A protein surface that mixes acidic, basic and greasy side chains poses a chemical problem: whatever covers it must make up for the water stripped from each charge while still fitting the nonpolar parts. Here that surface is a patch of helices and loop on AcpK, a polyketide biosynthesis acyl carrier protein from Bacillus subtilis, and the binder is an antibody Fv. All structures and outcomes are computed, and none has been confirmed by experiment.

Target: MDKQRIFEVLITNICEVLPELDGHRFEPEDQLVELGADSVDRAEIITMVLEDLSLKIPRIELSGVKNIGELAEVLYDKVQSA

Starting design: VH: QVQLQESGPGLVKPSETLSLTCTVSGSPLSLLRIHWVRQPPGKGLEGLGVITTRGRTYYNSALMSRVTISKDNSKSQVSLKMSSLTAADTAVYYCARYFPLYGLGVWGQGTTVTVSS VL: DIQMTQSPSSLSASLGDRVTISCSASQGISDNLNWYQQKPDGTVKLLIYYASELHSGVPSRFSGSGSGTDYTLTISSLQPEDIATYYCQQARKYSITFGGGTKLEIK

Here is the predicted structure of the unmutated complex.
Amino acid sequence: MDKQRIFEVLITNICEVLPELDGHRFEPEDQLVELGADSVDRAEIITMVLEDLSLKIPRIELSGVKNIGELAEVLYDKVQSA
Amino acid sequence: QVQLQESGPGLVKPSETLSLTCTVSGSPLSLLRIHWVRQPPGKGLEGLGVITTRGRTYYNSALMSRVTISKDNSKSQVSLKMSSLTAADTAVYYCARYFPLYGLGVWGQGTTVTVSS
Amino acid sequence: DIQMTQSPSSLSASLGDRVTISCSASQGISDNLNWYQQKPDGTVKLLIYYASELHSGVPSRFSGSGSGTDYTLTISSLQPEDIATYYCQQARKYSITFGGGTKLEIK
Repeated sequence: MDKQRIFEVLITNICEVLPELDGHRFEPEDQLVELGADSVDRAEIITMVLEDLSLKIPRIELSGVKNIGELAEVLYDKVQSA
Repeated sequence: QVQLQESGPGLVKPSETLSLTCTVSGSPLSLLRIHWVRQPPGKGLEGLGVITTRGRTYYNSALMSRVTISKDNSKSQVSLKMSSLTAADTAVYYCARYFPLYGLGVWGQGTTVTVSS
Repeated sequence: DIQMTQSPSSLSASLGDRVTISCSASQGISDNLNWYQQKPDGTVKLLIYYASELHSGVPSRFSGSGSGTDYTLTISSLQPEDIATYYCQQARKYSITFGGGTKLEIK
């Protein structure tokens, strides 16, 4: 699964949790907080993404990221290591 | 690669219910957003509705009272049901995969449905 | 639902001509506008997404432009294989809608 596909899985789950974002042009610099995701939304998005990628990692391993591009990079690295 | 194949009856009588199946291969259906689109003879494309990766559905407002989309991830199948058929429902019916960034990038071959007495 | 108005409904042009097709939405769609080509055999292919982005494998003679409610597909030099019907489609809402189509013929 390549980086573009990981990013697509990420934005798909963002739109499942926040349907008002369908049609938003997602950029790697976008931040979930600024897109309107509260802490419950962010946890839900991460849980769904990890499930879709079949990743069994603690959410703390994703806690340093600043934006959805960095999140996708970390997820990509974890998928390659699995 | 993802492939989509529509199947169902070619001929259906007025007032009956149409039942079509889209069979998906090359990816788990749970990761795909699938649309149904139709095209009456000599006319344009008309979106019927969508089922999201998580099973939410959204329908064309003109048709929503008659259309139901569902899926079975374990069988990799998406279903379209349309009730109260008339001759105006004669069309080629497509299923297509929607890519979040760039739209309907993968289409099935289409299946022709004729509604006639 | 967002209404999409496409013009012209049909168009006849010579090989090598520059062809333009217009699409108008009933409300702003924030560049969520895609263009499709349907060949005479019924095959549908994505050409342009997000108003102006060229899909992989699409010849560079195709381009898209516009913003807000008004969008345009351009073929810079018409080729024989471009005989098709072209559709715009809004992706601003999950309930996607298409323009009425533009049938392109070679004179």

Residues are numbered sequentially along each chain, not by an antibody scheme. Each candidate is made from, and compared with, the running best, initially the starting design.

Q: What does the light-chain swap Y94R do in CDR-L3?

A: It leaves predicted binding about the same and is not kept. Light-chain Tyr94 rests against target Asp22 and hydrogen-bonds to it through its backbone. Arginine forms a salt bridge there and bonds to the backbone of target Cys15. Heavy-chain Arg97 also gains a salt bridge, but heavy-chain Arg54 loses one and light-chain Arg92 loses a hydrogen bond, so the changes may cancel.

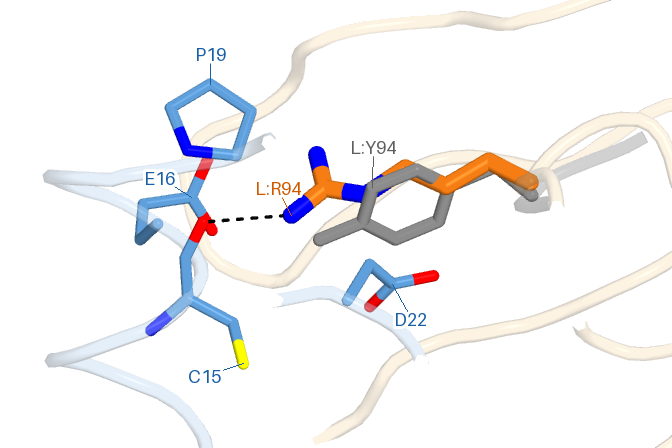
Light-chain Y94R, with the old side chain gray, the new one orange, and target Cys15, Glu16, Pro19 and Asp22 blue. Throughout, dashed lines are the polar contacts of just the one model drawn; the text counts only contacts that most of the models share.

Q: What about heavy-chain Y102K in CDR-H3 with light-chain K93R in CDR-L3?

A: The pair is strongly disfavored by the calculation. Heavy-chain Tyr102 only grazes target Gln4 and Glu8, as light-chain Lys93 does target Asp22, yet the candidate cannot be placed reliably. Such faint contacts do not explain the drop.

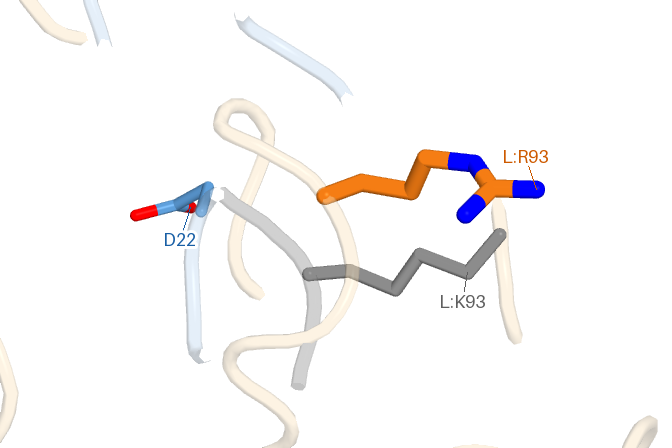
Light-chain K93R beside target Asp22.

Q: How does heavy-chain T52H fare in CDR-H2?

A: It is a far poorer predicted binder. The threonine hydrogen-bonds to target Glu16, and with histidine the antibody's position becomes uncertain. The ring may be too bulky for a space that suits a small hydroxyl.

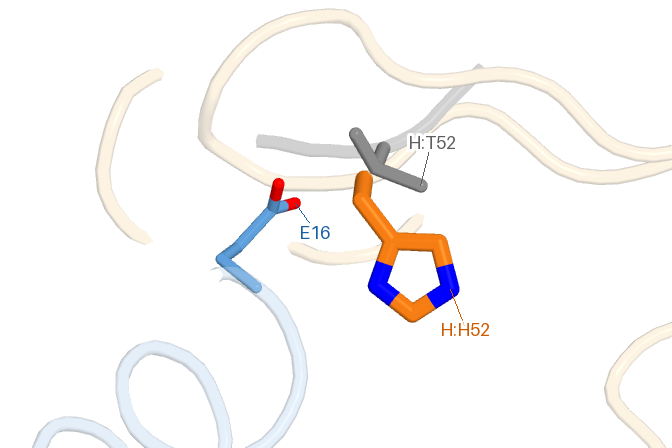
Heavy-chain T52H beside target Glu16.

Q: In the same loop, what follows from heavy-chain R54Y?

A: The candidate is much less likely to bind, by the model. The arginine forms salt bridges with target Glu51 and Asp52, hydrogen-bonds to Asn13, and both lies against and bonds to Glu16 and Met48. No dependable arrangement emerges with tyrosine, plausibly because this acidic patch loses its positive partner.

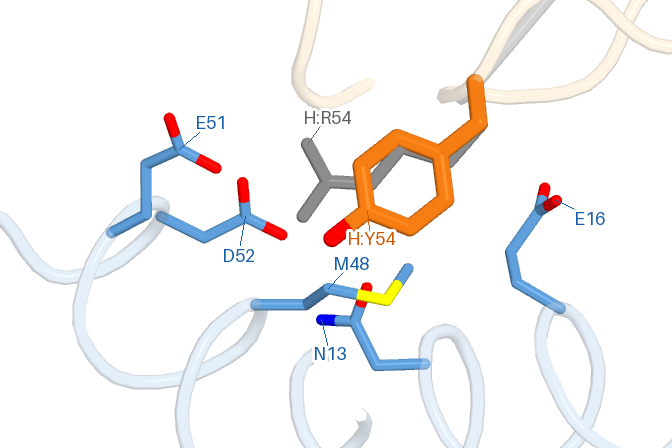
Heavy-chain R54Y laid onto the earlier design's pose, with target Asn13, Glu16, Met48, Glu51 and Asp52.

Q: What happens with heavy-chain P100I in CDR-H3?

A: It outperforms the starting design in silico and becomes the running best. Proline sits against target Ile11, whereas isoleucine also reaches Glu8 and Cys15. These residues occupy successive turns of one helix, so the branched side chain probably helps by covering more of that face.

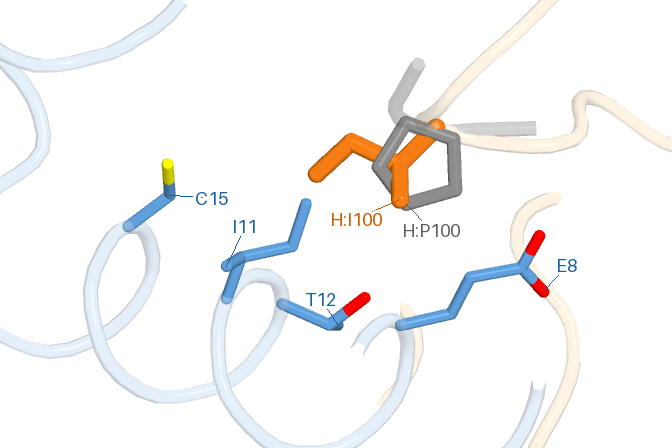
Heavy-chain P100I with target Glu8, Ile11, Thr12 and Cys15.

Q: With heavy-chain Ile100 in place, what does heavy-chain T52L do?

A: It is far inferior by the score. Leucine cannot supply threonine's hydrogen bond to target Glu16, and the modelled complex is unreliable. Together with the histidine result, this suggests a need for small size, a hydroxyl or both.

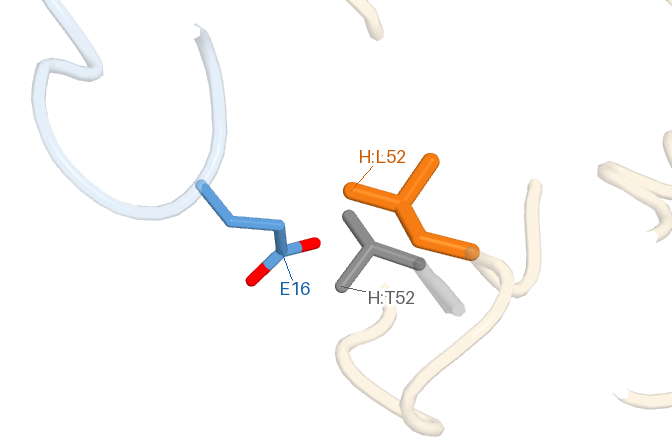
Heavy-chain T52L next to target Glu16.

Q: How does heavy-chain R54Y behave on this background?

A: It again underperforms badly in silico, though now with an interpretable structure. Tyrosine stays against target Glu16 and Met48, touches Val17 and hydrogen-bonds to Glu44. The salt bridges to target Glu51 and Asp52 and the bond to Asn13 disappear, and heavy-chain Ile100 leaves target Glu8. The new contacts apparently cannot replace arginine's polar network.

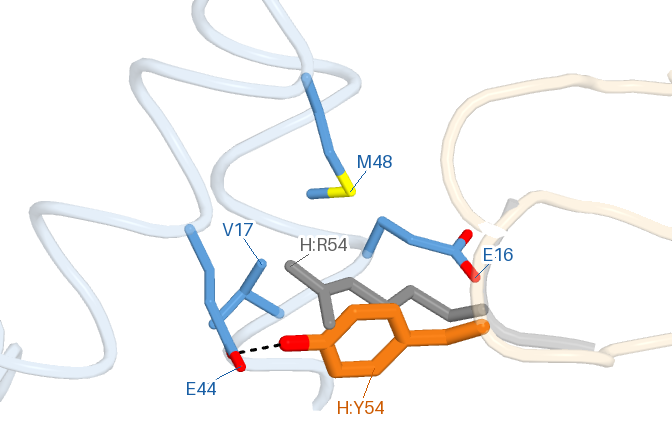
Heavy-chain R54Y with the old binder laid onto the new pose, showing target Glu16, Val17, Glu44 and Met48.

Q: What comes of combining heavy-chain Y58R in CDR-H2 with light-chain Y94F?

A: The result is a much poorer predicted binder, with no trustworthy placement. Heavy-chain Tyr58 only brushes target Pro19, and phenylalanine could in principle keep the contacts of light-chain Tyr94 with target Asp22. The added charge or a lost tyrosine feature might matter, but neither swap is tested alone.

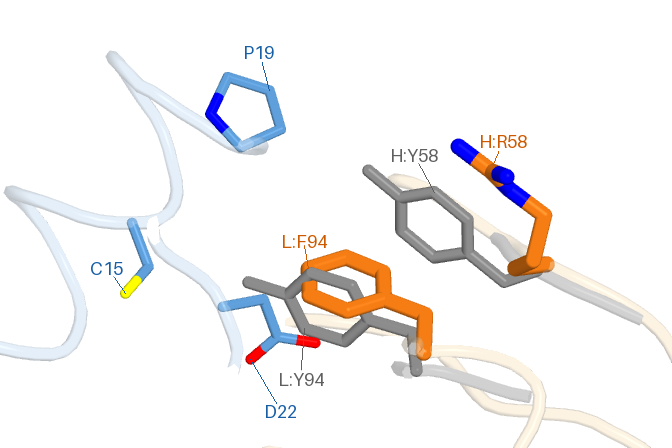
Light-chain Y94F and heavy-chain Y58R with target Cys15, Pro19 and Asp22.

Q: And the heavy-chain pair R54S and Y58F?

A: The calculation disfavors it heavily and yields no clear binding mode. Serine has neither the reach nor the charge to bridge to target Glu51 and Asp52. That fits both R54Y results, although the phenylalanine near target Pro19 may contribute.

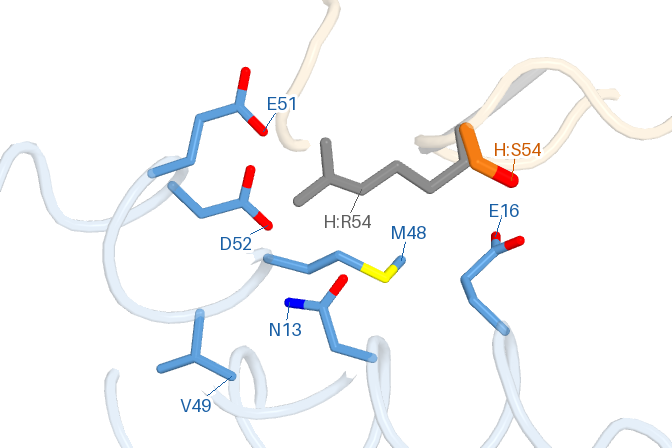
Heavy-chain R54S laid onto the earlier design's pose, with target residues including Asn13, Glu16, Met48, Glu51 and Asp52.

Q: What is the effect of heavy-chain L101M in CDR-H3 with light-chain K93S?

A: This candidate is more likely to bind, by the model, and both swaps enter the running best. The leucine by now lies against target Glu8, while methionine settles against Ile11, Arg25 and Phe26. Serine, like lysine, hardly meets target Asp22. Methionine's flexible, nonpolar chain is the likelier contributor, but the swaps are not separated. The gain comes despite heavy-chain Ile100 leaving target Glu8 and light-chain Tyr94 losing its backbone bond to target Asp22.

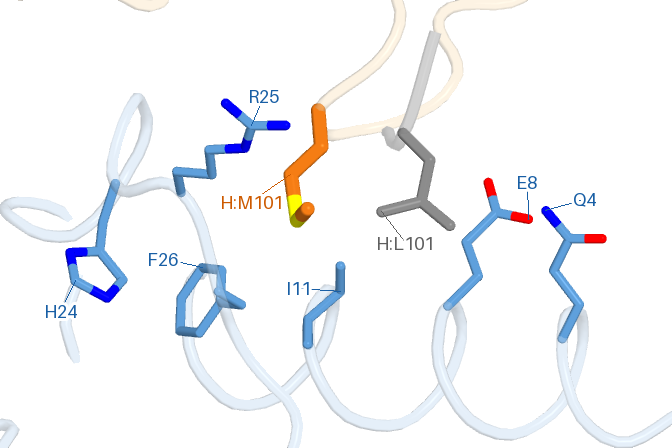
Heavy-chain L101M with target Gln4, Glu8, Ile11, His24, Arg25 and Phe26.

Q: What does light-chain Y94R do in this setting?

A: Now it gives a better predicted binder and is carried forward. Tyrosine here bonds to the backbone of target Cys15 and rests on Pro19 and Asp22. Arginine preserves all of this and adds a salt bridge to Asp22, which seems to outweigh the loss of a heavy-chain Arg54 backbone bond and a heavy-chain Arg56 salt bridge, both to target Glu16. A swap's value can depend on the rest of the design.

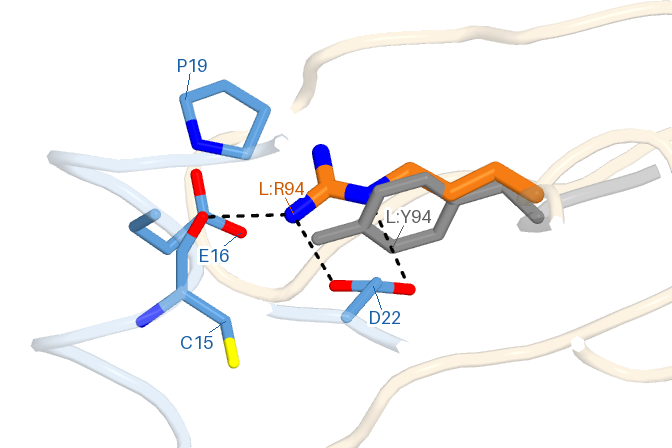
Light-chain Y94R among target Cys15, Glu16, Pro19 and Asp22.

Q: How does light-chain Y50A fare in CDR-L2?

A: By the score it is far inferior. The tyrosine lies against target Arg25, which alanine scarcely reaches, and light-chain Glu53 loses both its packing and its salt bridge there. Heavy-chain Met101 gains a backbone bond to that arginine, seemingly too little compensation. The aromatic ring may hold the arginine in position for the glutamate.

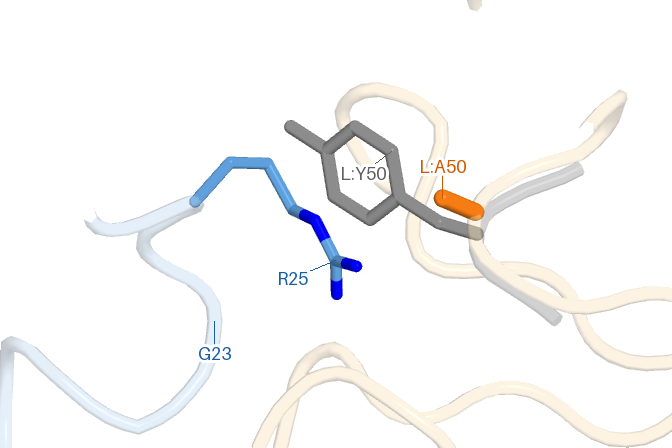
Light-chain Y50A with target Gly23 and Arg25.

Q: What about heavy-chain R56N in CDR-H2 plus light-chain E53D in CDR-L2?

A: They perform about level with the running best in silico and are not adopted. Heavy-chain Arg56 now only skims target Glu16 and Pro19, and asparagine is similarly peripheral. The shorter aspartate gives up packing against target Arg25 but keeps the salt bridge, suggesting that charge matters more than length. Heavy-chain Thr53 loses a hydrogen bond to target Glu16 without evident cost.

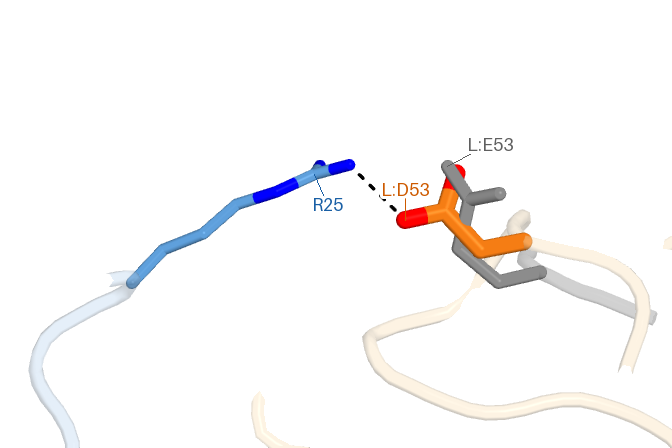
Light-chain E53D beside target Arg25.

Q: What results from heavy-chain Y102E with light-chain N32R in CDR-L1?

A: Binding becomes much less likely, by the model. Glutamate, like tyrosine, just grazes target Gln4, and arginine keeps asparagine's packing and hydrogen bond at target Gly23, so the direct contacts offer no explanation. Elsewhere, heavy-chain Met101 gains target Phe7, but it and light-chain Glu53 stop lying against target Arg25, and heavy-chain Thr53 loses a bond to target Glu16. The harm may be indirect and could stem from either swap.

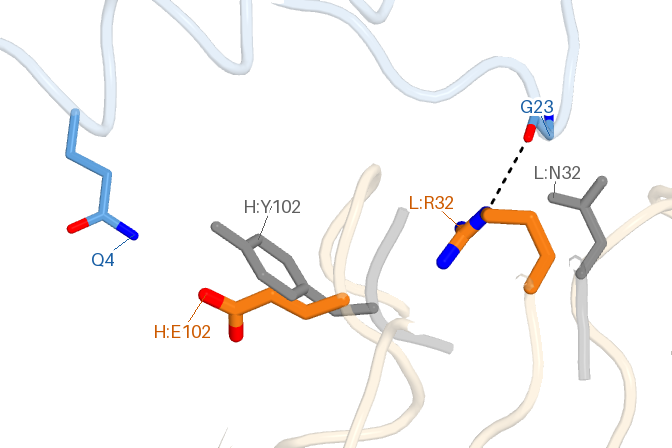
Light-chain N32R and heavy-chain Y102E with target Gln4 and Gly23.

Q: What happens when heavy-chain R56N accompanies heavy-chain G103S in CDR-H3?

A: The candidate underperforms by a wide margin in silico. Neither new residue holds a steady contact with the target, nor does the original glycine, yet the antibody sits differently. Since R56N is tolerated in its earlier pairing, suspicion falls on the loss of glycine, which may let the loop adopt a shape that serine hinders.

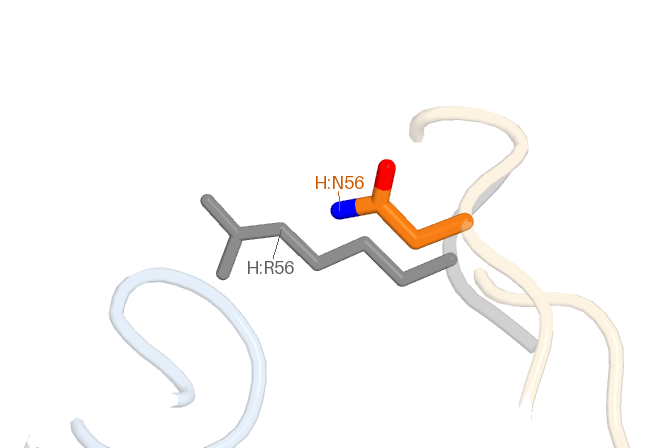
Heavy-chain R56N with the old binder laid onto the new pose.

The overall best carries heavy-chain P100I and L101M with light-chain K93S and Y94R. It is a far better predicted binder than the starting design, and its interface is modelled with confidence.

Final design: VH: QVQLQESGPGLVKPSETLSLTCTVSGSPLSLLRIHWVRQPPGKGLEGLGVITTRGRTYYNSALMSRVTISKDNSKSQVSLKMSSLTAADTAVYYCARYFIMYGLGVWGQGTTVTVSS VL: DIQMTQSPSSLSASLGDRVTISCSASQGISDNLNWYQQKPDGTVKLLIYYASELHSGVPSRFSGSGSGTDYTLTISSLQPEDIATYYCQQARSRSITFGGGTKLEIK

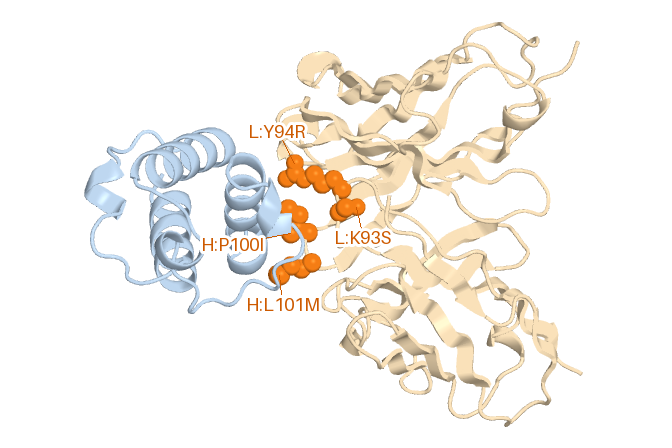
The whole final complex, with the target pale blue, the binder pale orange and side chains that differ from the start as orange spheres.

The predictions favor nonpolar side chains on the target's Ile11 patch, surrounded by matched charges. Heavy-chain Ile100 and Met101 provide the nonpolar cover, extending to target Cys15 and Phe26. Arginines meet the acids: heavy-chain Arg54 at target Asp52, and heavy-chain Arg33 and light-chain Arg94 at target Asp22. Target Glu16 is best served by the small hydroxyl side chain of heavy-chain Thr52, and target Arg25 by an aromatic ring at light-chain position 50 with an acid, apparently of either length, at light-chain position 53.

The calculations argue against bulk at heavy-chain position 52, neutral replacements for heavy-chain Arg54 and trimming light-chain Tyr50. Less certainly, because the evidence comes from paired swaps, they also favor leaving light-chain Asn32 and heavy-chain Tyr58, Tyr102 and Gly103 as they are, even where these make little contact with the target.